# Mutating a nanobody against a bacterial oxidoreductase

The target is an NAD(P)-dependent oxidoreductase of the short-chain dehydrogenase/reductase (SDR) family, from Lactobacillales. The site addressed here spans helices and loops, mixing charged side chains, exposed backbone and a few hydrophobic residues.

The target sequence, which may be one domain of the protein: MVKIGVVTGGTRGIGKRIVEQQLRHGNTIITTYGHNTKNAEEVTQDLRKYKGNFELRKVSVNDEKSQHELANFIRQKYGRIDFLVNNAGISISDFSLHLPLEEWERVLNINLTGTFMTVKFLVPLMLKSSNASIVNISSQVGLTGNHGQIAYSASKAGVNGITKSLAQELSRKNIRVNSVAPGFIETNMLGEMSDEELERKRSNVLLERFGKPEEIANVVDFLISERSSYVNSSIINVDGGRRF

The starting binder, a nanobody (VHH): QVQLVESGGGSVQAGGSLRLSCAASGTTYSLQVMGWFRQAPGKEREGVAALFTKSGKTYYADSVKGRFTVSLDNAKNTVYLQMNSLKPEDTALYYCAAAEDANVKALDKEYYDYWGQGTQVTVSA

Computed backbone of the complex, before any changes:
Amino acid sequence: MVKIGVVTGGTRGIGKRIVEQQLRHGNTIITTYGHNTKNAEEVTQDLRKYKGNFELRKVSVNDEKSQHELANFIRQKYGRIDFLVNNAGISISDFSLHLPLEEWERVLNINLTGTFMTVKFLVPLMLKSSNASIVNISSQVGLTGNHGQIAYSASKAGVNGITKSLAQELSRKNIRVNSVAPGFIETNMLGEMSDEELERKRSNVLLERFGKPEEIANVVDFLISERSSYVNSSIINVDGGRRF
Amino acid sequence: QVQLVESGGGSVQAGGSLRLSCAASGTTYSLQVMGWFRQAPGKEREGVAALFTKSGKTYYADSVKGRFTVSLDNAKNTVYLQMNSLKPEDTALYYCAAAEDANVKALDKEYYDYWGQGTQVTVSA
Repeated sequence: MVKIGVVTGGTRGIGKRIVEQQLRHGNTIITTYGHNTKNAEEVTQDLRKYKGNFELRKVSVNDEKSQHELANFIRQKYGRIDFLVNNAGISISDFSLHLPLEEWERVLNINLTGTFMTVKFLVPLMLKSSNASIVNISSQVGLTGNHGQIAYSASKAGVNGITKSLAQELSRKNIRVNSVAPGFIETNMLGEMSDEELERKRSNVLLERFGKPEEIANVVDFLISERSSYVNSSIINVDGGRRF
Repeated sequence: QVQLVESGGGSVQAGGSLRLSCAASGTTYSLQVMGWFRQAPGKEREGVAALFTKSGKTYYADSVKGRFTVSLDNAKNTVYLQMNSLKPEDTALYYCAAAEDANVKALDKEYYDYWGQGTQVTVSA
């Protein structure tokens, strides 16, 4: 049976791997991007090679008008949503004493308020599904914190709070709500870290390597499938076993 | 909103130098990474150089290391690409790009939110 899913921020990174996997399953995906119009055309061509149907729409997740328009489009064209993956977000690295209030607010508005608003506008369409799933992409640092990431950590802790509260509210509506909390995910560039810093980070992971975006996408696929029918209100670490 | 405007492109003989500029305007305080990409005819855009605006850390494609230098003038919200020892292989349309997220692959075009229109660089043999 073809599922209709929404993945926010699905044009890059973990989000794109989630979208690609669901399109390979033959599902219909509505995904979003914020500002990257130039790459949206290229991503559209990349995604056409997969079996499933997709819609790519520009949505500012923390903007009420954008959210209302997205919900109206989906209601008119598809009528329901079977799964929602809240993946859009940003990170800022700065010492807390140097972080301007407007940068703190920007991170929270996108990561936390944006997740709340996406749920607010799209859950009514999920009530029309016979078996729906919400997966919030949080972060291991929302559980542990991380040096230089006070706003990001706070926002991802808050996303886990949304998961817990929403699961309780939707328990009788056949909508499961879970978080995936990724650890360090492999990049080709290795971020801002030196080889020495990267080795120290790897040594703090029990599997002694960084995760792949596909490994996150696999857990998301499990959580939107029937195989996770008894998994609800959970925050699932996908971090290779982080020591500290 | 952020707008990016490149300048400084042109034609030069192999071994020569050019300096590209990219002026950023709008809500530029939100920009975490600024970078340069290039696209030769028939090829995909590839990352050339990037700079993290807070730390100043820089990244370069292997093909340009030692020859190109990226720098930022915060007062002017302008990022520069100094291109020395130019080769015919450097001929391309050069784009300035910027990202609002610090958790990026610095030379990966998918992570960049804003793009300029591009400036042509042509290096003759």

All structures and affinity changes below come from computation, not from experiment. Residues are numbered sequentially along each chain, without an antibody numbering scheme.

At the outset, the nanobody's CDR3 loop meets target Arg12, Asn36 and Ser91, CDR1 lies by Arg106, CDR2 by Glu192, and the framework against Lys38 and Glu42. Each variant is built on the running best and compared with it.

## Y112N and Y114Q

Replacing two CDR3 tyrosines through Y112N and Y114Q is expected to reduce affinity. Binder residue 112 keeps its backbone hydrogen bond to target Asn36, but Gln114 does not reproduce the packing of Tyr114 against target His35. Losing that aromatic contact may matter, though either mutation could be responsible. The starting design remains the running best.

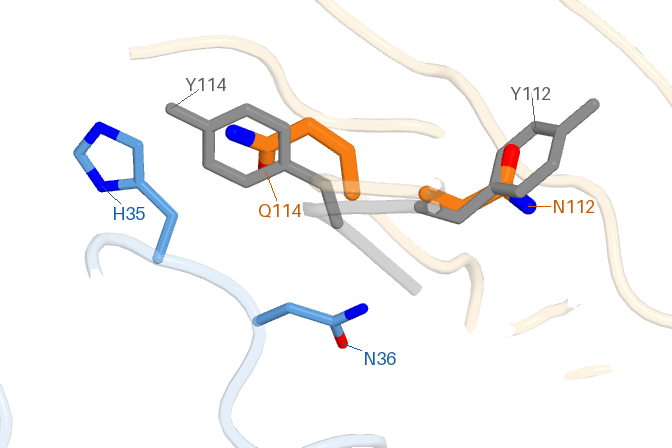
Y112N and Y114Q beside target His35 and Asn36, with old side chains in gray, new ones in orange and target residues in blue. Here and below, any dashes link polar atoms that lie close in one sampled model; only those that persist from model to model count as bonds in the text.

## E110Y

With E110Y in CDR3, predicted affinity increases. The original glutamate lies against target Arg12 and forms a salt bridge with Lys16. The tyrosine instead rests on the target's helical Asn39, Glu42 and Val43 and hydrogen bonds to Asp46. A broad, neutral ring with a polar tip plausibly suits this partly acidic surface. E110Y is carried forward.

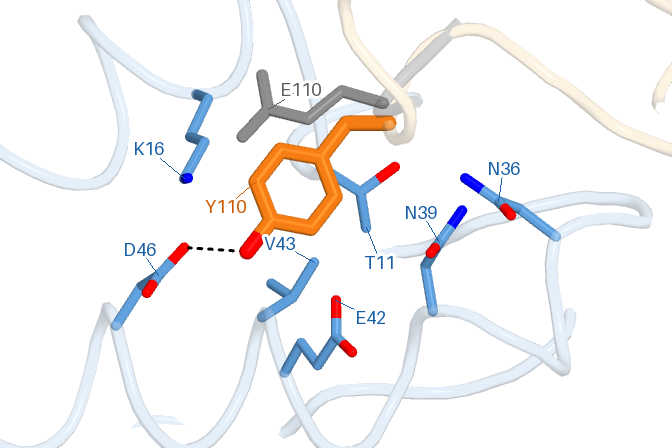
E110Y with target Lys16, Asn39, Glu42, Val43 and Asp46.

## K105Y

Predicted affinity decreases with K105Y, also in CDR3. The lysine touches target Thr187, whereas the tyrosine leans on neighbouring Asn188. A rigid ring may fit this loop less well, but the exchange of contacts offers no clear explanation. The binder keeps Lys105.

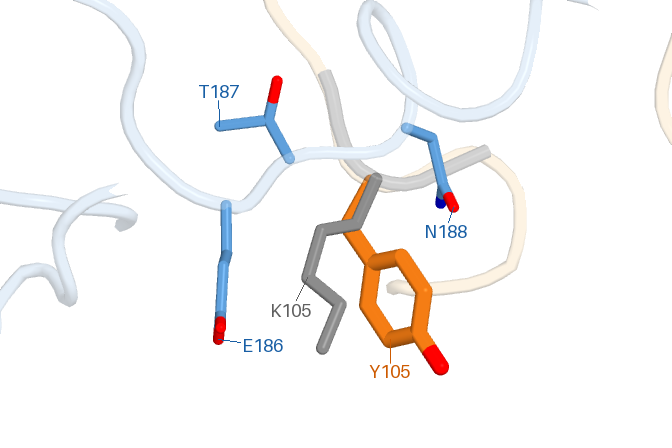
K105Y near target Glu186, Thr187 and Asn188.

## F52L and Y112G

Combining F52L in CDR2 with Y112G in CDR3 is expected to reduce affinity sharply. Binder Phe52 covers target Gly191 and Glu192, while the smaller leucine finds no lasting partner. Gly112 makes backbone hydrogen bonds to target Asn36 and Asn39, but nearby binder Lys109 loses its salt bridge to Glu42 and its bond to Asn39. Lost packing and a floppier CDR3 could both contribute, and neither mutation is kept.

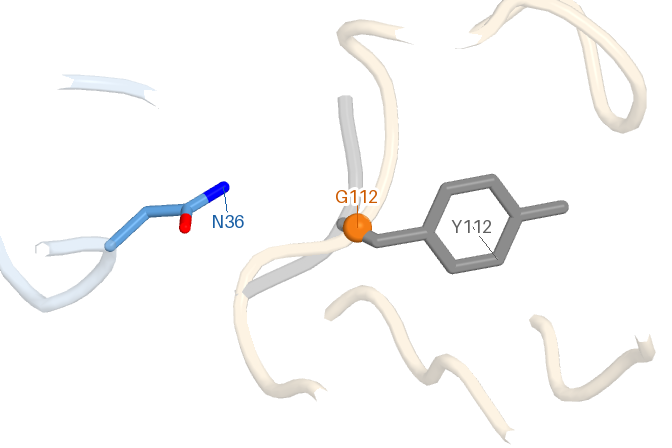
Y112G next to target Asn36.

## N103T and K105R

The CDR3 pair N103T and K105R brings a large drop in predicted affinity. Binder Asn103 brushes target Ser91 and the stretch from Thr187 to Met189, and threonine only grazes Met189. Arg105 preserves the lysine's charge but loses its contact with target Thr187. Both mutations look conservative, yet together they seem to loosen the fit against this loop. The variant is discarded.

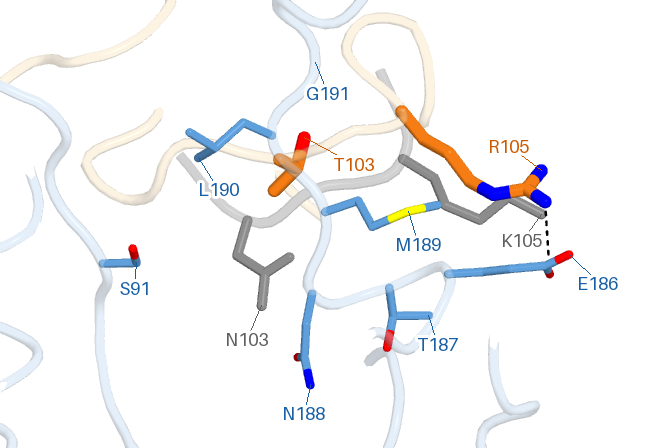
N103T and K105R with target Ser91 and the segment from Glu186 to Gly191.

## E100D and A102D

Introducing E100D and A102D into CDR3 is expected to enhance affinity. The shorter acid at binder position 100 retains the salt bridge to target Arg106. Asp102 keeps the alanine's backbone pairing with target Ser91, adds hydrogen bonds to Ser91 and Ser93, and fits against Ile92. Serine-rich loops offer good donors for a carboxylate, which may offset the nearby negative charge of target Glu192.

Elsewhere, binder Lys54 gains salt bridges to target Asp94 and Glu103. Position 102 changes its contacts most, but the result belongs to the pair, and both join E110Y in the running best.

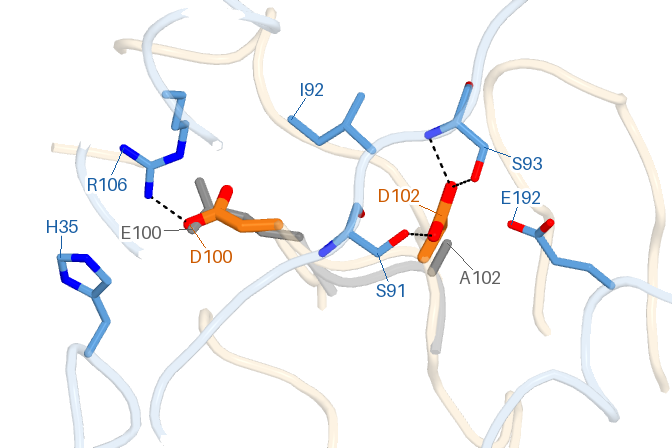
E100D and A102D with target Ser91, Ile92, Ser93, Arg106 and Glu192.

## D102P

Predicted affinity falls steeply with D102P. The aspartate's hydrogen bonds to target Ser91 and Ser93 vanish, including the backbone pairing that alanine also makes, and the proline sits against target Met189 instead. Proline has no amide hydrogen and restricts the backbone's shape, so it probably disrupts the main-chain fit as well as removing the polar side chain. Asp102 stays.

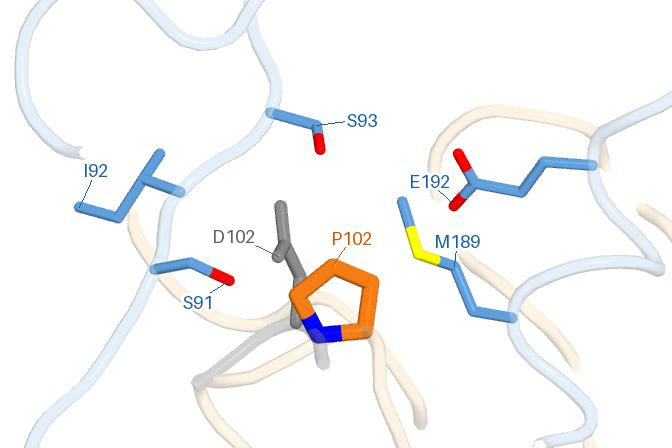
D102P among target Ser91, Ile92, Ser93, Met189 and Glu192.

## D102A and Y110E

D102A and Y110E restore two starting residues and are expected to reduce affinity greatly. Binder Ala102 holds only the backbone pairing with target Ser91. Glu110 recovers its salt bridge to target Lys16, but gives up the packing against Glu42 and Val43 and puts a negative charge near Asp46. This agrees with the earlier E110Y result, although the share due to position 102 cannot be separated. The running best is unchanged.

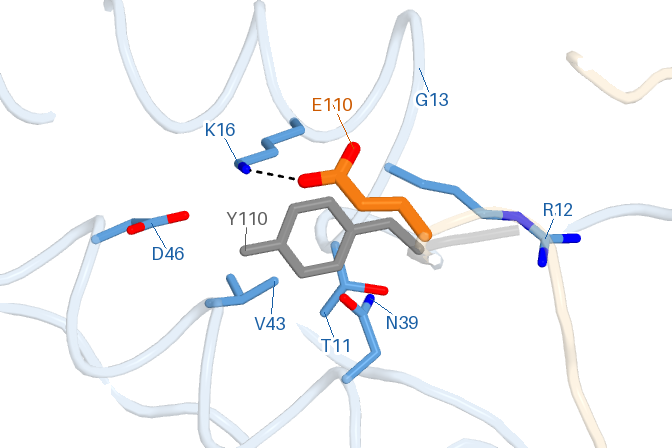
Y110E with target Arg12, Lys16, Asn39, Val43 and Asp46.

## Y59W

Y59W in CDR2 leaves predicted affinity about the same. The tyrosine contacts target Gly191 and hydrogen bonds to the backbone there and at Glu192. Tryptophan simply lies against Glu192. Its larger surface may compensate, or those bonds may be worth little. The binder retains Tyr59.

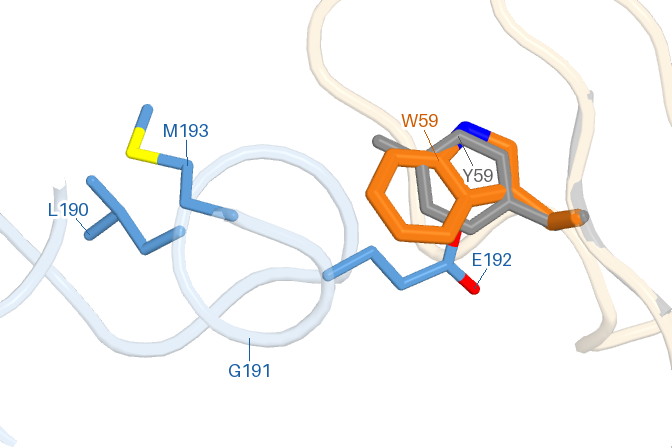
Y59W beside target Leu190, Gly191, Glu192 and Met193.

## F52W

Little change in affinity is expected from F52W. The phenylalanine spans target Gly191 and Glu192, and the tryptophan still reaches Glu192. Both aromatics maintain a contact that leucine lacked, but the extra bulk brings no evident benefit, so Phe52 stays.

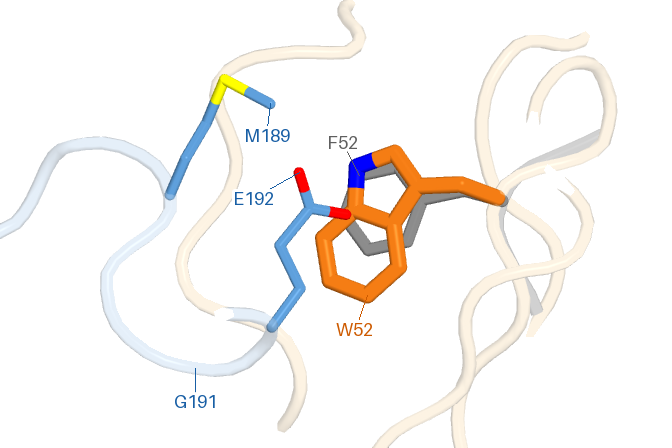
F52W near target Met189, Gly191 and Glu192.

## Y29M and Y111F

With Y29M in CDR1 and Y111F in CDR3, predicted affinity holds roughly steady. Met29 touches target Glu102 just as the tyrosine does. Phe111 preserves the packing and backbone hydrogen bond with target Arg12, losing only the bond to the backbone of Thr187. That suggests the hydroxyl of binder Tyr111 is dispensable. Neither mutation is adopted.

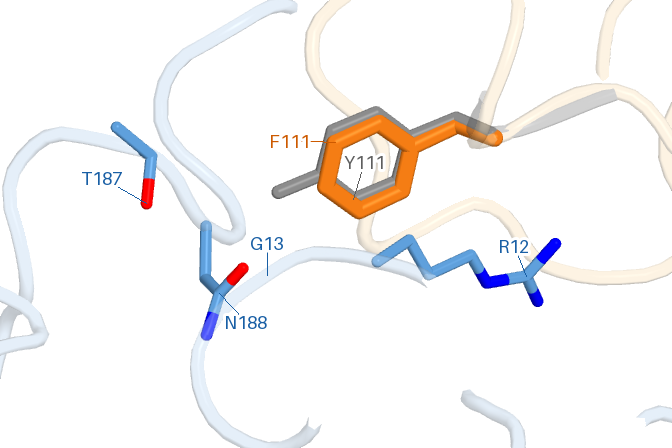
Y111F with target Arg12, Gly13, Thr187 and Asn188.

## S30G

S30G in CDR1 has no appreciable effect on predicted affinity. The serine only skims target Arg106, and glycine makes similarly faint contact with target Ile92 and Glu103. In this design there appears to be little to lose here. Ser30 is left in place.

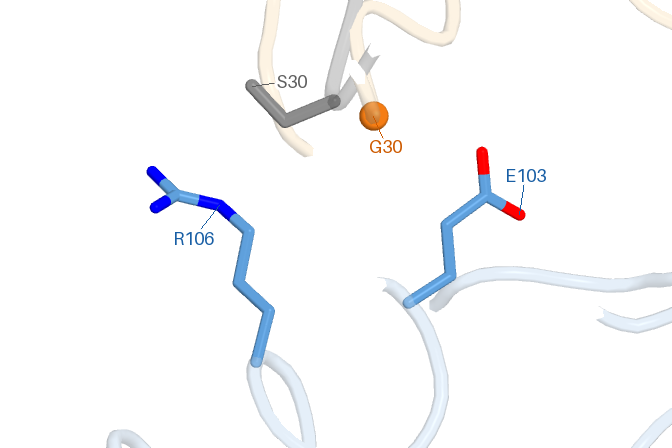
S30G near target Glu103 and Arg106.

## D101S and N103D

Predicted affinity increases when D101S and N103D shift a negative charge along CDR3. Ser101 gives up the salt bridge to target Arg12 while keeping the contact with Ile90 and the hydrogen bond to the Ser91 backbone. Asp103, like the asparagine before it, rests on target Asn188 and bonds to the backbone of Met189.

These local contacts do not explain the gain. An adjustment in CDR1 may contribute, since binder Tyr29 leaves target Glu102 to pack and hydrogen bond with Arg106, and Ser30 gains a bond to target Glu103. Both mutations enter the running best.

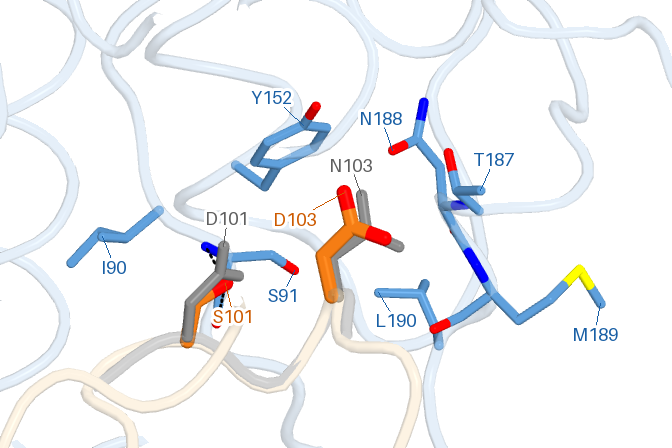
D101S and N103D with target Ile90, Ser91, Asn188 and Met189.

## Y112N

On its own, Y112N is expected to reduce affinity. The backbone hydrogen bond to target Asn36 survives and another forms to Asn39, so the immediate contacts do not account for the decrease. Farther away, binder Tyr29 loses its hold on target Arg106, and Ser30 loses a hydrogen bond to Glu103. The tyrosine may therefore help shape CDR3 or orient the nanobody. Tyr112 is retained.

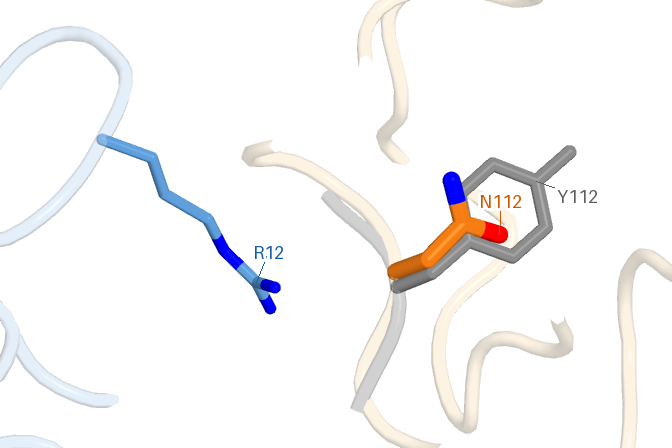
Y112N beside target Arg12.

## The resulting design

The best design overall carries E100D, D101S, A102D, N103D and E110Y, all in CDR3. Its predicted affinity is far higher than that of the starting nanobody, and its interface is modelled with confidence.

Its sequence: QVQLVESGGGSVQAGGSLRLSCAASGTTYSLQVMGWFRQAPGKEREGVAALFTKSGKTYYADSVKGRFTVSLDNAKNTVYLQMNSLKPEDTALYYCAAADSDDVKALDKYYYDYWGQGTQVTVSA

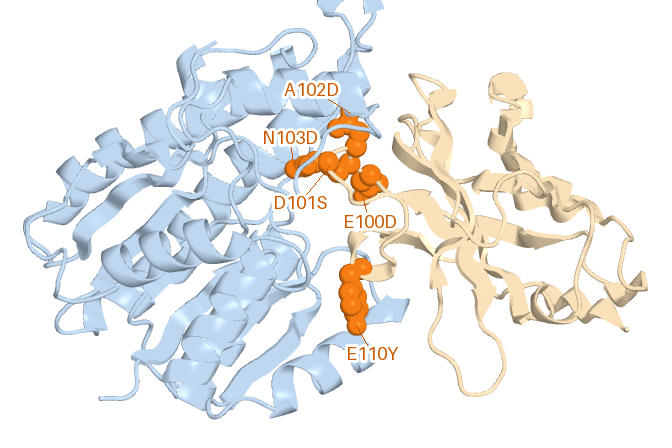
The whole final complex, with the target in pale blue, the binder in pale orange and side chains that differ from the start as orange spheres.

## What this target wants from a binder

The predictions favor short polar side chains at binder positions 100 to 103. Asp100 pairs with target Arg106, Ser101 and Asp102 engage the loop from Ile90 to Ser93, and Asp103 meets Asn188 and Met189. These residues arrived in pairs, so their individual worth is uncertain. The clearest single gain is tyrosine at binder position 110, lying along the target helix from Asn39 to Asp46.

Around this core, the favored design keeps Lys105 and Tyr112, with aromatic rings at 52, 111 and 114 facing the target's Glu192 loop, Arg12 and His35, although the contact from 52 does not persist in the final model. Binder Arg45 and Lys109 complement target Glu42, Lys54 pairs with Asp94 and Glu103, and Asp113 with Arg12. Binder positions 29, 30 and 59 tolerate the replacements tried, as do 52 and 111 when they stay aromatic.

The predictions argue against proline at 102, glutamate at 110, tyrosine at 105 and asparagine at 112, and against the combinations F52L with Y112G and N103T with K105R.